# Reading the interface between a minibinder and a LuxR-family protein

The starting design was a helical minibinder of 89 residues, modelled against a LuxR-family regulatory protein from Mycobacteriales.

Target sequence: MSTTLNHLLHRPHAPRPRITAATAALQAPVARPALIRPTLSAREIEVLLRWLHCDSKSAVAADMYLSLGTVNTHLARIRAKYAQVGRAAPTKAALVARAVQDGLISIDEL

Starting binder sequence: SYEDLYLDVAGAFLILFQTANEEDQAAMRAVKELVEGEMKKIIAEPGVSGEEVLSRLGALPVKSETEKKFLKTFIALMRIIIKEYEDNQ

Co-folded model of the target and the binder:
Amino acid sequence: MSTTLNHLLHRPHAPRPRITAATAALQAPVARPALIRPTLSAREIEVLLRWLHCDSKSAVAADMYLSLGTVNTHLARIRAKYAQVGRAAPTKAALVARAVQDGLISIDEL
Amino acid sequence: SYEDLYLDVAGAFLILFQTANEEDQAAMRAVKELVEGEMKKIIAEPGVSGEEVLSRLGALPVKSETEKKFLKTFIALMRIIIKEYEDNQ
């Protein structure tokens, strides 16, 4: 979104999108309407929140009485659901940012 | 590598930036500039520990309470990524 952050956020192993007049016309973000929430089940929300507050997936698995494989399966589905609504979260840090955006956790807890 | 980790954290920071108000966006730009400068030094140095990275970022000279808030946010995101990387060794 911001031209400054976009220029500095990625390694150039692919050409950066050029900022043109058409791109400039879309500089204002689709701010408010772009926050379509994924349809997460209650269990998926529980796994997500536990993961965001834990240092390891093993701790999540122990706390929720799940195998590590099951925790990974839930997290993969959560990421897929975010991607389906155009709000991909490929890393834990991106998931934190999405959860903050959705009001699931507070930025001050970070 | 710290370059890859920084890029992932910067991506998460951009997510928050896109929906932030103008005052917060200005602070986030200032924070990103400071962090980027320090990360360029860290990437060029051999053997910097994750704890040293976080300490050096914490010492960056922010000017406002809003900038301090977003520096803490960046450091928190960086800590999460560093921990995830170390646990997956």

The binder sat with its first and fourth helices against the target. From helix 1, Ala12, Ile15 and Leu16 lay along the target helix that includes Ala93 and Ala97, while Thr19 hydrogen-bonded to the target's Gln101. From helix 4, Leu77 met the target's Ala93 and Val96, and Thr73 touched its Ile107.

All structures and changes in binding here came from computation, with nothing measured. Each mutant was compared with its parent, the best design up to that point, and every mutation was in the binder.

## 1. Alanine 12 to tryptophan

Ala12 rested against the target's Ala93. With tryptophan there, predicted affinity was far lower, and the parent was kept. The mutant could not be placed reliably on the target, so its contacts are unknown. Two facing alanines let helices approach closely, and the bulky indole probably had no room.

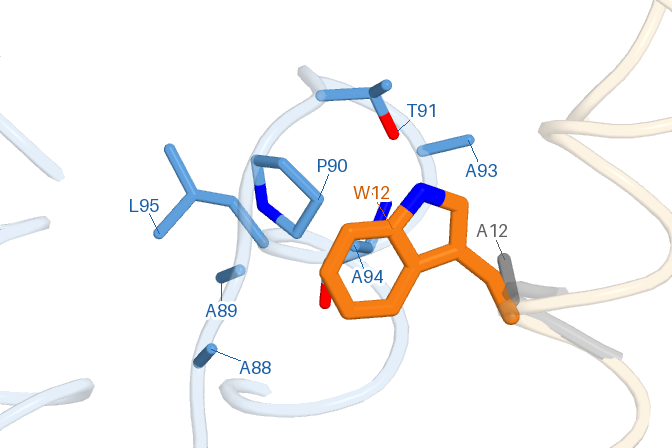
Alanine 12 (gray) to tryptophan (orange), laid onto the parent's pose, with target residues including Thr91, Ala93 and Ala94 in blue. In every panel, a dashed line is a polar contact in that particular model; the description keeps to bonds found in a majority of the models.

## 2. Lysine 32 to isoleucine and isoleucine 80 to tyrosine

Lys32, in helix 2, had no consistent partner, while Ile80, in helix 4, touched the target's Lys92. Predicted binding was essentially unchanged, so neither mutation was kept.

Ile32 reached the target's Leu26. Tyr80 lay against the target's Lys92 and Val96 and hydrogen-bonded to its Leu52 backbone. Contacts were both gained and lost elsewhere, and the changes may have offset one another.

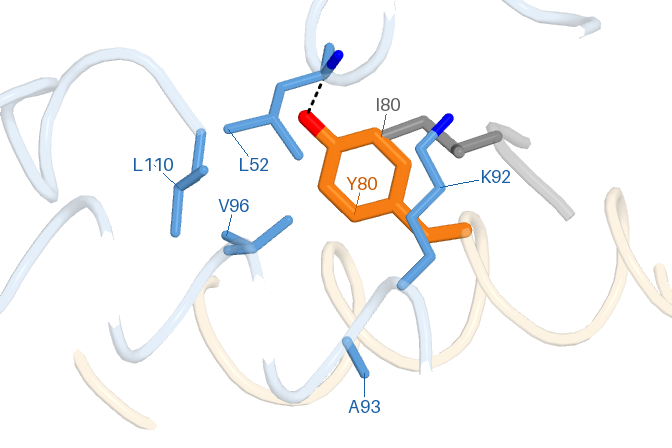
Isoleucine 80 to tyrosine, near the target's Leu52, Lys92 and Val96.

## 3. Alanine 76 to valine and isoleucine 80 to alanine

Ala76 made no lasting contact, and Ile80, a turn further along, leaned on the target's Lys92. The pair was computed to be favorable, and this mutant became the parent.

Val76 reached the target's Ile107 and Leu110, while Ala80 still touched Lys92. Salt bridges also appeared from binder Lys72 to target Asp108 and from binder Arg79 to target Asp55. Valine plausibly covered a hydrophobic patch beyond alanine's reach, though neither mutation was tested alone.

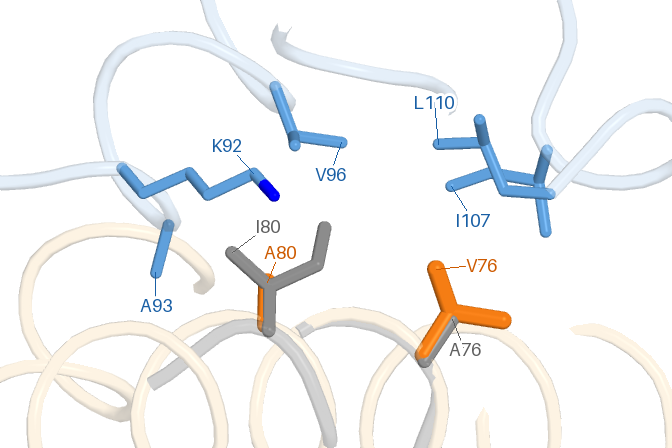
Alanine 76 to valine and isoleucine 80 to alanine, with the old binder laid onto the new pose near the target's Lys92, Ile107 and Leu110.

## 4. Phenylalanine 70 to glutamine

Phe70 belonged to helix 4 but did not engage the target. Predicted affinity was higher with glutamine, and the mutation was carried forward. Gln70 found no partner either, so the contacts do not explain the gain. An effect on how the binder's own helices settle is one possibility.

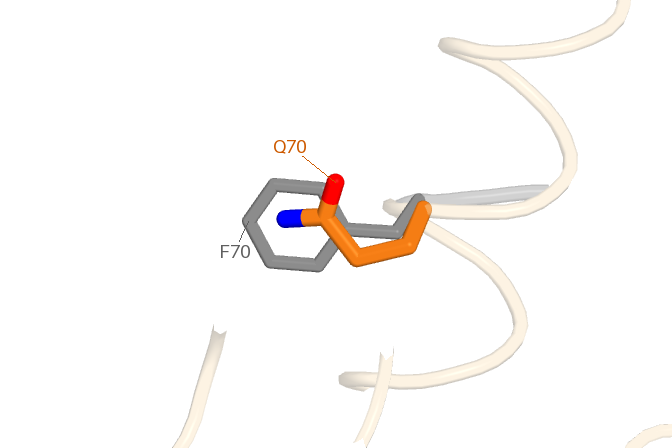
Phenylalanine 70 to glutamine, with no target residue close enough to draw.

## 5. Isoleucine 81 to alanine and tyrosine 85 to arginine

Ile81 touched the target's Thr91 and Ala93, whereas Tyr85 had no regular contact. Predicted binding was improved, making this the new parent.

Neither new residue held a contact with the target. A smaller side chain at 81 may have eased the fit of helix 4, or arginine may have suited position 85, but the contacts offer no clear explanation and the credit cannot be divided.

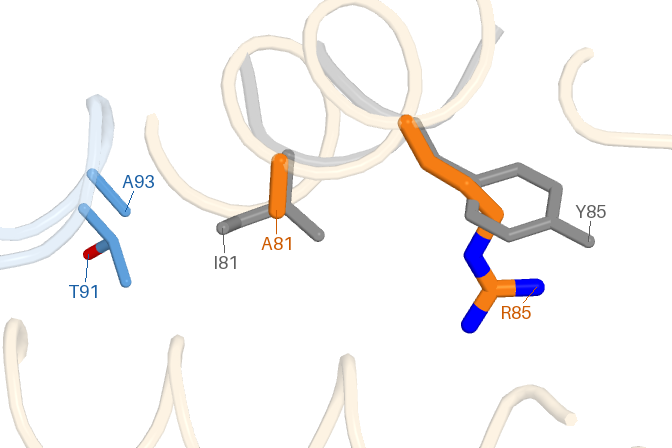
Isoleucine 81 to alanine and tyrosine 85 to arginine, with the target's Thr91 and Ala93.

## 6. Lysine 32 to arginine and lysine 72 to isoleucine

In this parent, Lys32 touched the target's Thr23 and Leu26 and hydrogen-bonded to its Ala22 backbone. Lys72 paired with the target's Asp108. Replacing both left predicted affinity about the same, and the parent stayed.

Arg32 lost its hold, and Ile72 only grazed the target's Ile107, while binder Thr19 gained a backbone hydrogen bond to the target's own Arg32. Neither lysine appeared essential.

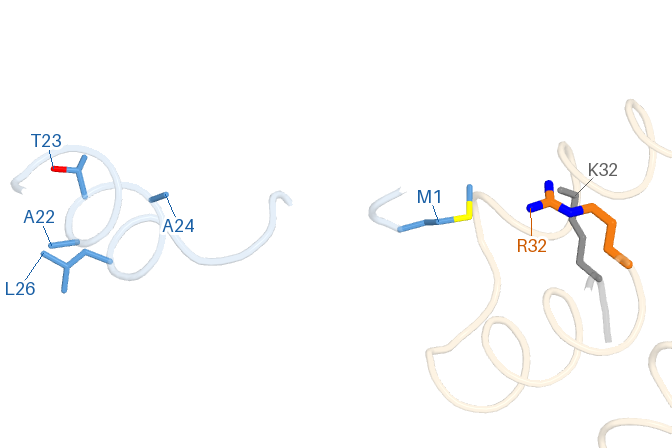
Lysine 32 to arginine, near the target's Ala22, Thr23 and Leu26.

## 7. Aspartate 8 to asparagine and lysine 68 to alanine

Asp8 sat against the target's Thr91, and Lys68 had no stable partner. The change was computed to be neutral and was not kept. Asn8 preserved the contact, suggesting that it depended more on shape than on charge. Ala68 stayed out of contact, and some packing around the target's Ala25 and Leu26 disappeared.

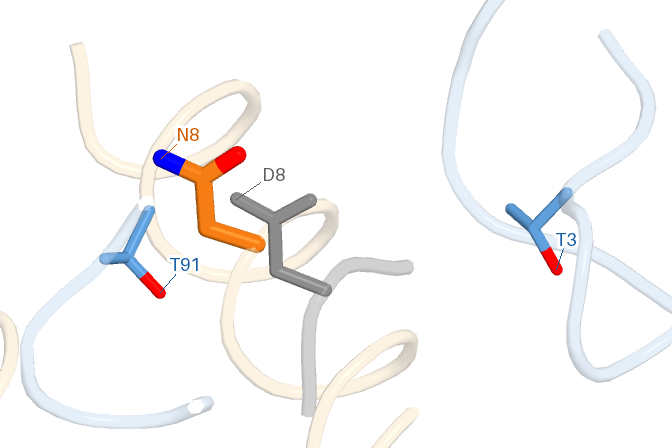
Aspartate 8 to asparagine, with the target's Thr3 and Thr91.

## 8. Aspartate 4 to arginine and leucine 71 to isoleucine

Asp4 formed a salt bridge with the target's Arg18, while Leu71 did not engage the target. Predicted binding was about level with the parent's, and the parent was retained.

Neither replacement made a lasting contact. The pose shifted, taking binder Tyr6 off target Ile19 and binder Leu14 off target Ala25 and Leu26. Tolerance of a charge reversal suggests that the salt bridge contributed little.

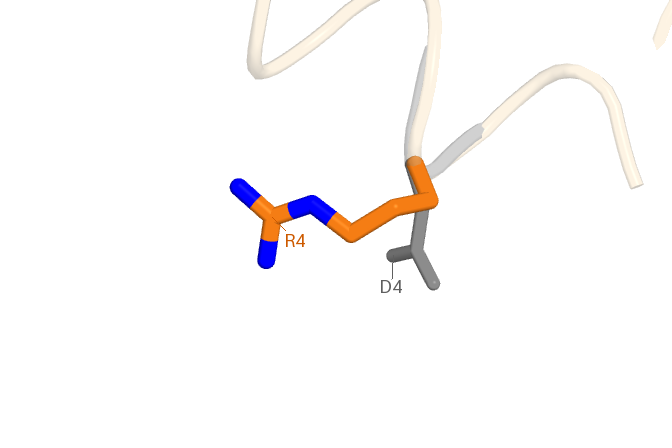
Aspartate 4 to arginine, with the old binder laid onto the new pose and no target residue near enough to draw.

## 9. Arginine 29 to lysine and glutamate 33 to lysine

Arg29 hydrogen-bonded to the backbone of the target's Leu26, and Glu33 had no regular partner. There was no clear change in predicted affinity, so the parent remained.

Neither lysine held onto the target, and the pose moved, again at the expense of the binder's Tyr6 and Leu14 contacts. The target's N-terminal helix may be only loosely held.

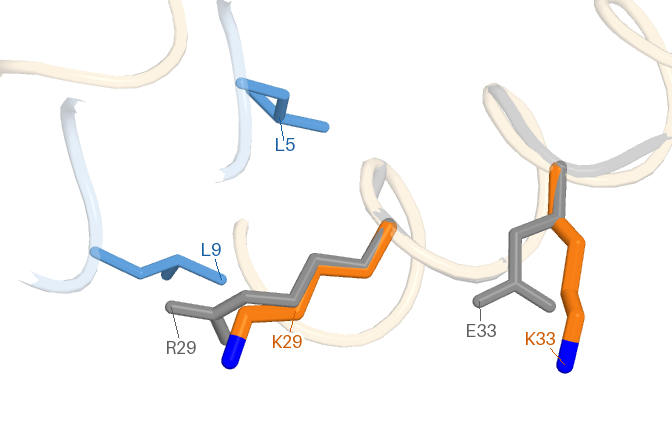
Arginine 29 and glutamate 33 each to lysine, with the old binder laid onto the new pose and the target's Leu5 and Leu9 shown.

## 10. Glutamine 25 to lysine and arginine 29 to leucine

Gln25 had no consistent contact, while Arg29 had its hydrogen bond to the target's Leu26 backbone. Predicted binding was effectively unchanged, and the mutations were dropped.

Both new residues lacked partners, and a shift in pose cost the same Tyr6 and Leu14 contacts. A leucine side chain cannot donate a hydrogen bond, so the one from Arg29 was probably dispensable.

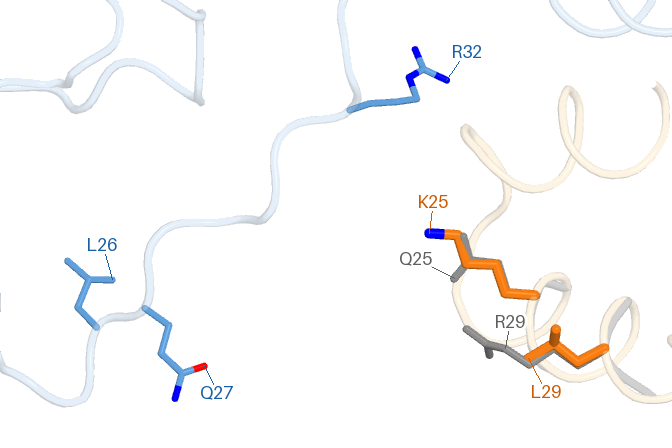
Glutamine 25 to lysine and arginine 29 to leucine, with the target's Leu26, Gln27 and Arg32.

## 11. Arginine 29 to leucine and lysine 40 to tryptophan

Along helix 2, Arg29 reached the target's Leu26 backbone and Lys40 lay against its Ile19. This pair was computed to be neither favorable nor unfavorable, leaving the parent in place. Leu29 and Trp40 both lacked persistent contacts, so the added hydrophobic surface apparently found nothing on the target to cover.

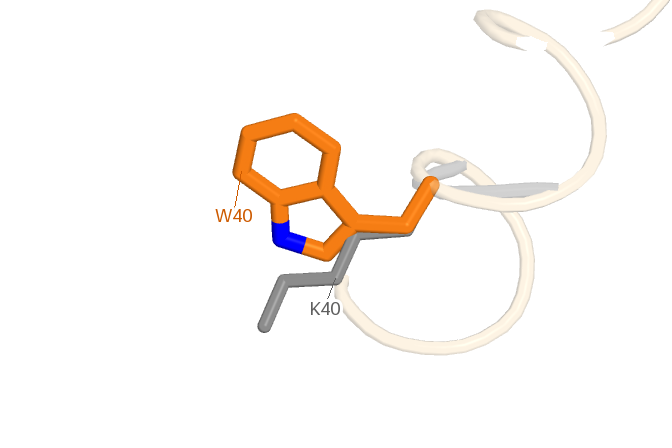
Lysine 40 to tryptophan, with the old binder laid onto the new pose and no target residue within drawing range.

## 12. Glutamate 33 to serine and lysine 72 to histidine

Glu33 had no target partner, and Lys72 made the salt bridge to the target's Asp108. Predicted affinity was similar, and the parent was kept.

Ser33 remained unengaged, and His72 just brushed the target's Ile107 and Asp108. The pose shifted, releasing binder Tyr6 and Leu14. As with isoleucine at 72, the salt bridge seemed optional, perhaps because water competes well for exposed charges.

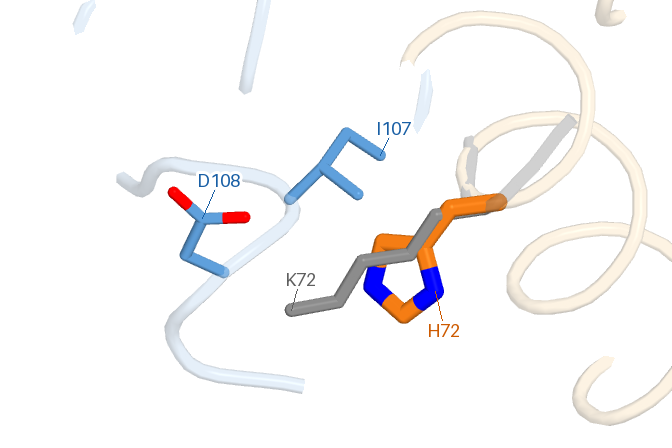
Lysine 72 to histidine, beside the target's Ile107 and Asp108.

## 13. Threonine 19 to isoleucine and aspartate 87 to asparagine

Thr19 touched the target's Leu35 and hydrogen-bonded to its Gln101. Asp87 touched the target's Ser56 and hydrogen-bonded to its Lys57 backbone. Predicted binding was reduced, and the mutant was set aside.

Ile19 lay against the target's Pro33, Leu35 and Gln101 and made a backbone hydrogen bond with its Arg32, but had no hydroxyl to offer Gln101. Asn87 still touched Ser56 but bonded to the target's Asp55 backbone instead. Binder Glu84 also lost a salt bridge to target Arg79, and binder Leu14 left target Ala25. Disrupted polar pairing at either mutated site could account for the decline.

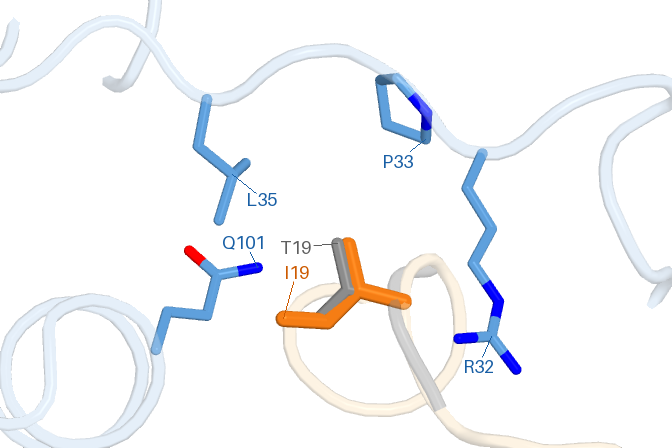
Threonine 19 to isoleucine, among the target's Arg32, Pro33, Leu35 and Gln101.

## 14. Aspartate 4 to leucine and glutamate 36 to leucine

Asp4 paired with the target's Arg18, while Glu36 touched its Ile19 and hydrogen-bonded to its Thr23. With both replaced, predicted affinity held about steady, and the parent stayed.

Neither leucine settled on the target, and the binder's Tyr6 and Leu14 contacts vanished as the pose moved. This again suggested that individual contacts with the N-terminal helix mattered little.

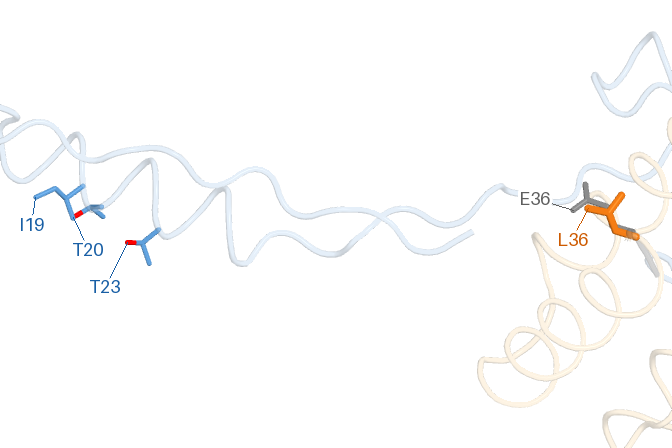
Glutamate 36 to leucine, with the target's Ile19, Thr20 and Thr23.

## 15. Proline 46 to glutamate and threonine 73 to valine

Pro46 lay in a loop without a target partner, and Thr73 rested on the target's Ile107. The mutations were computed to be neutral and were not carried forward. Glu46 made no contact, while Val73 still met Ile107. Valine and threonine are nearly the same shape, which was probably all this contact required.

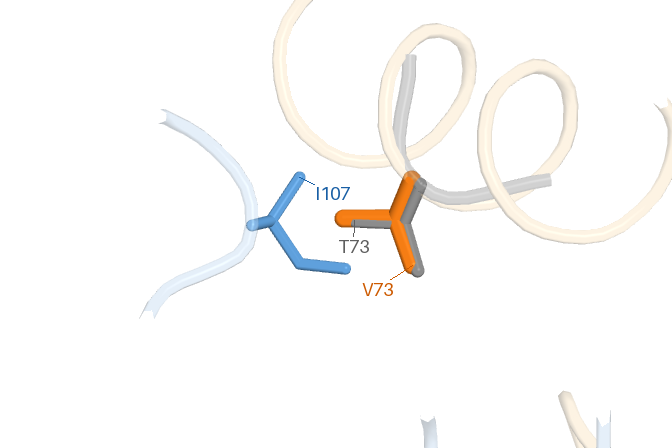
Threonine 73 to valine, next to the target's Ile107.

## 16. Arginine 79 to lysine

The binder's Arg79 formed a salt bridge with the target's Asp55. Lysine left predicted binding roughly unchanged, so arginine was retained.

Lys79 did not maintain the bridge. Elsewhere, binder Thr19 gained a backbone hydrogen bond to target Arg32, and binder Lys40 left target Ile19. This charge pair also seemed replaceable.

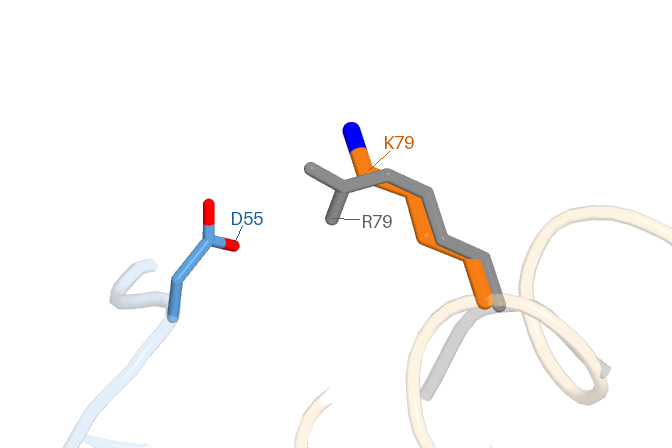
Arginine 79 to lysine, with the target's Asp55.

## What the predictions favor against this target

The best design was mutant 5, with a confidently modelled interface and far higher predicted affinity than the start. It carried phenylalanine 70 to glutamine, alanine 76 to valine, isoleucines 80 and 81 to alanine, and tyrosine 85 to arginine.

Final binder sequence: SYEDLYLDVAGAFLILFQTANEEDQAAMRAVKELVEGEMKKIIAEPGVSGEEVLSRLGALPVKSETEKKQLKTFIVLMRAAIKEREDNQ

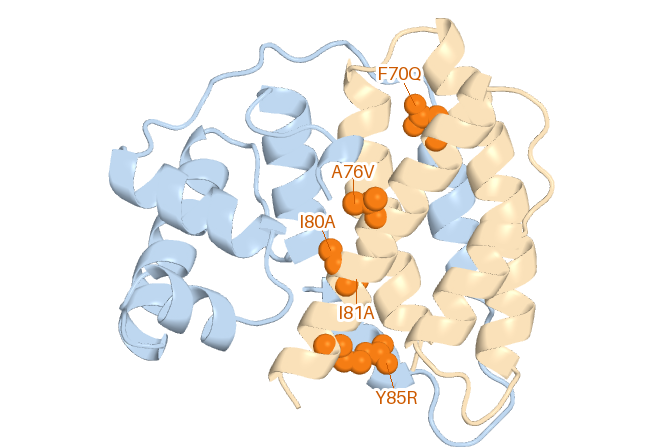
The final complex, with the target pale blue, the binder pale orange and the side chains that differ from the start as orange spheres.

The predictions favor a close, largely hydrophobic fit against the target helix spanning Lys92 to Gln101. On binder helix 1, that means a small residue at 12, with Ile15 and Leu16 alongside and Leu77 joining from helix 4, although those last three were never varied. Helix 4 did best with valine at 76 facing the target's Ile107 and Leu110 and alanines at 80 and 81, all introduced in paired mutations. Threonine and valine served about equally at 73, and glutamine was preferred to phenylalanine at 70 despite making no contact.

The predictions argue against bulk at binder position 12, and against replacing Thr19 and Asp87 together, so a hydroxyl at 19 and a carboxylate at 87 are the safer choices. They leave more freedom in the salt bridges from positions 4, 72 and 79 and along helix 2, where contacts came and went with little change in predicted binding.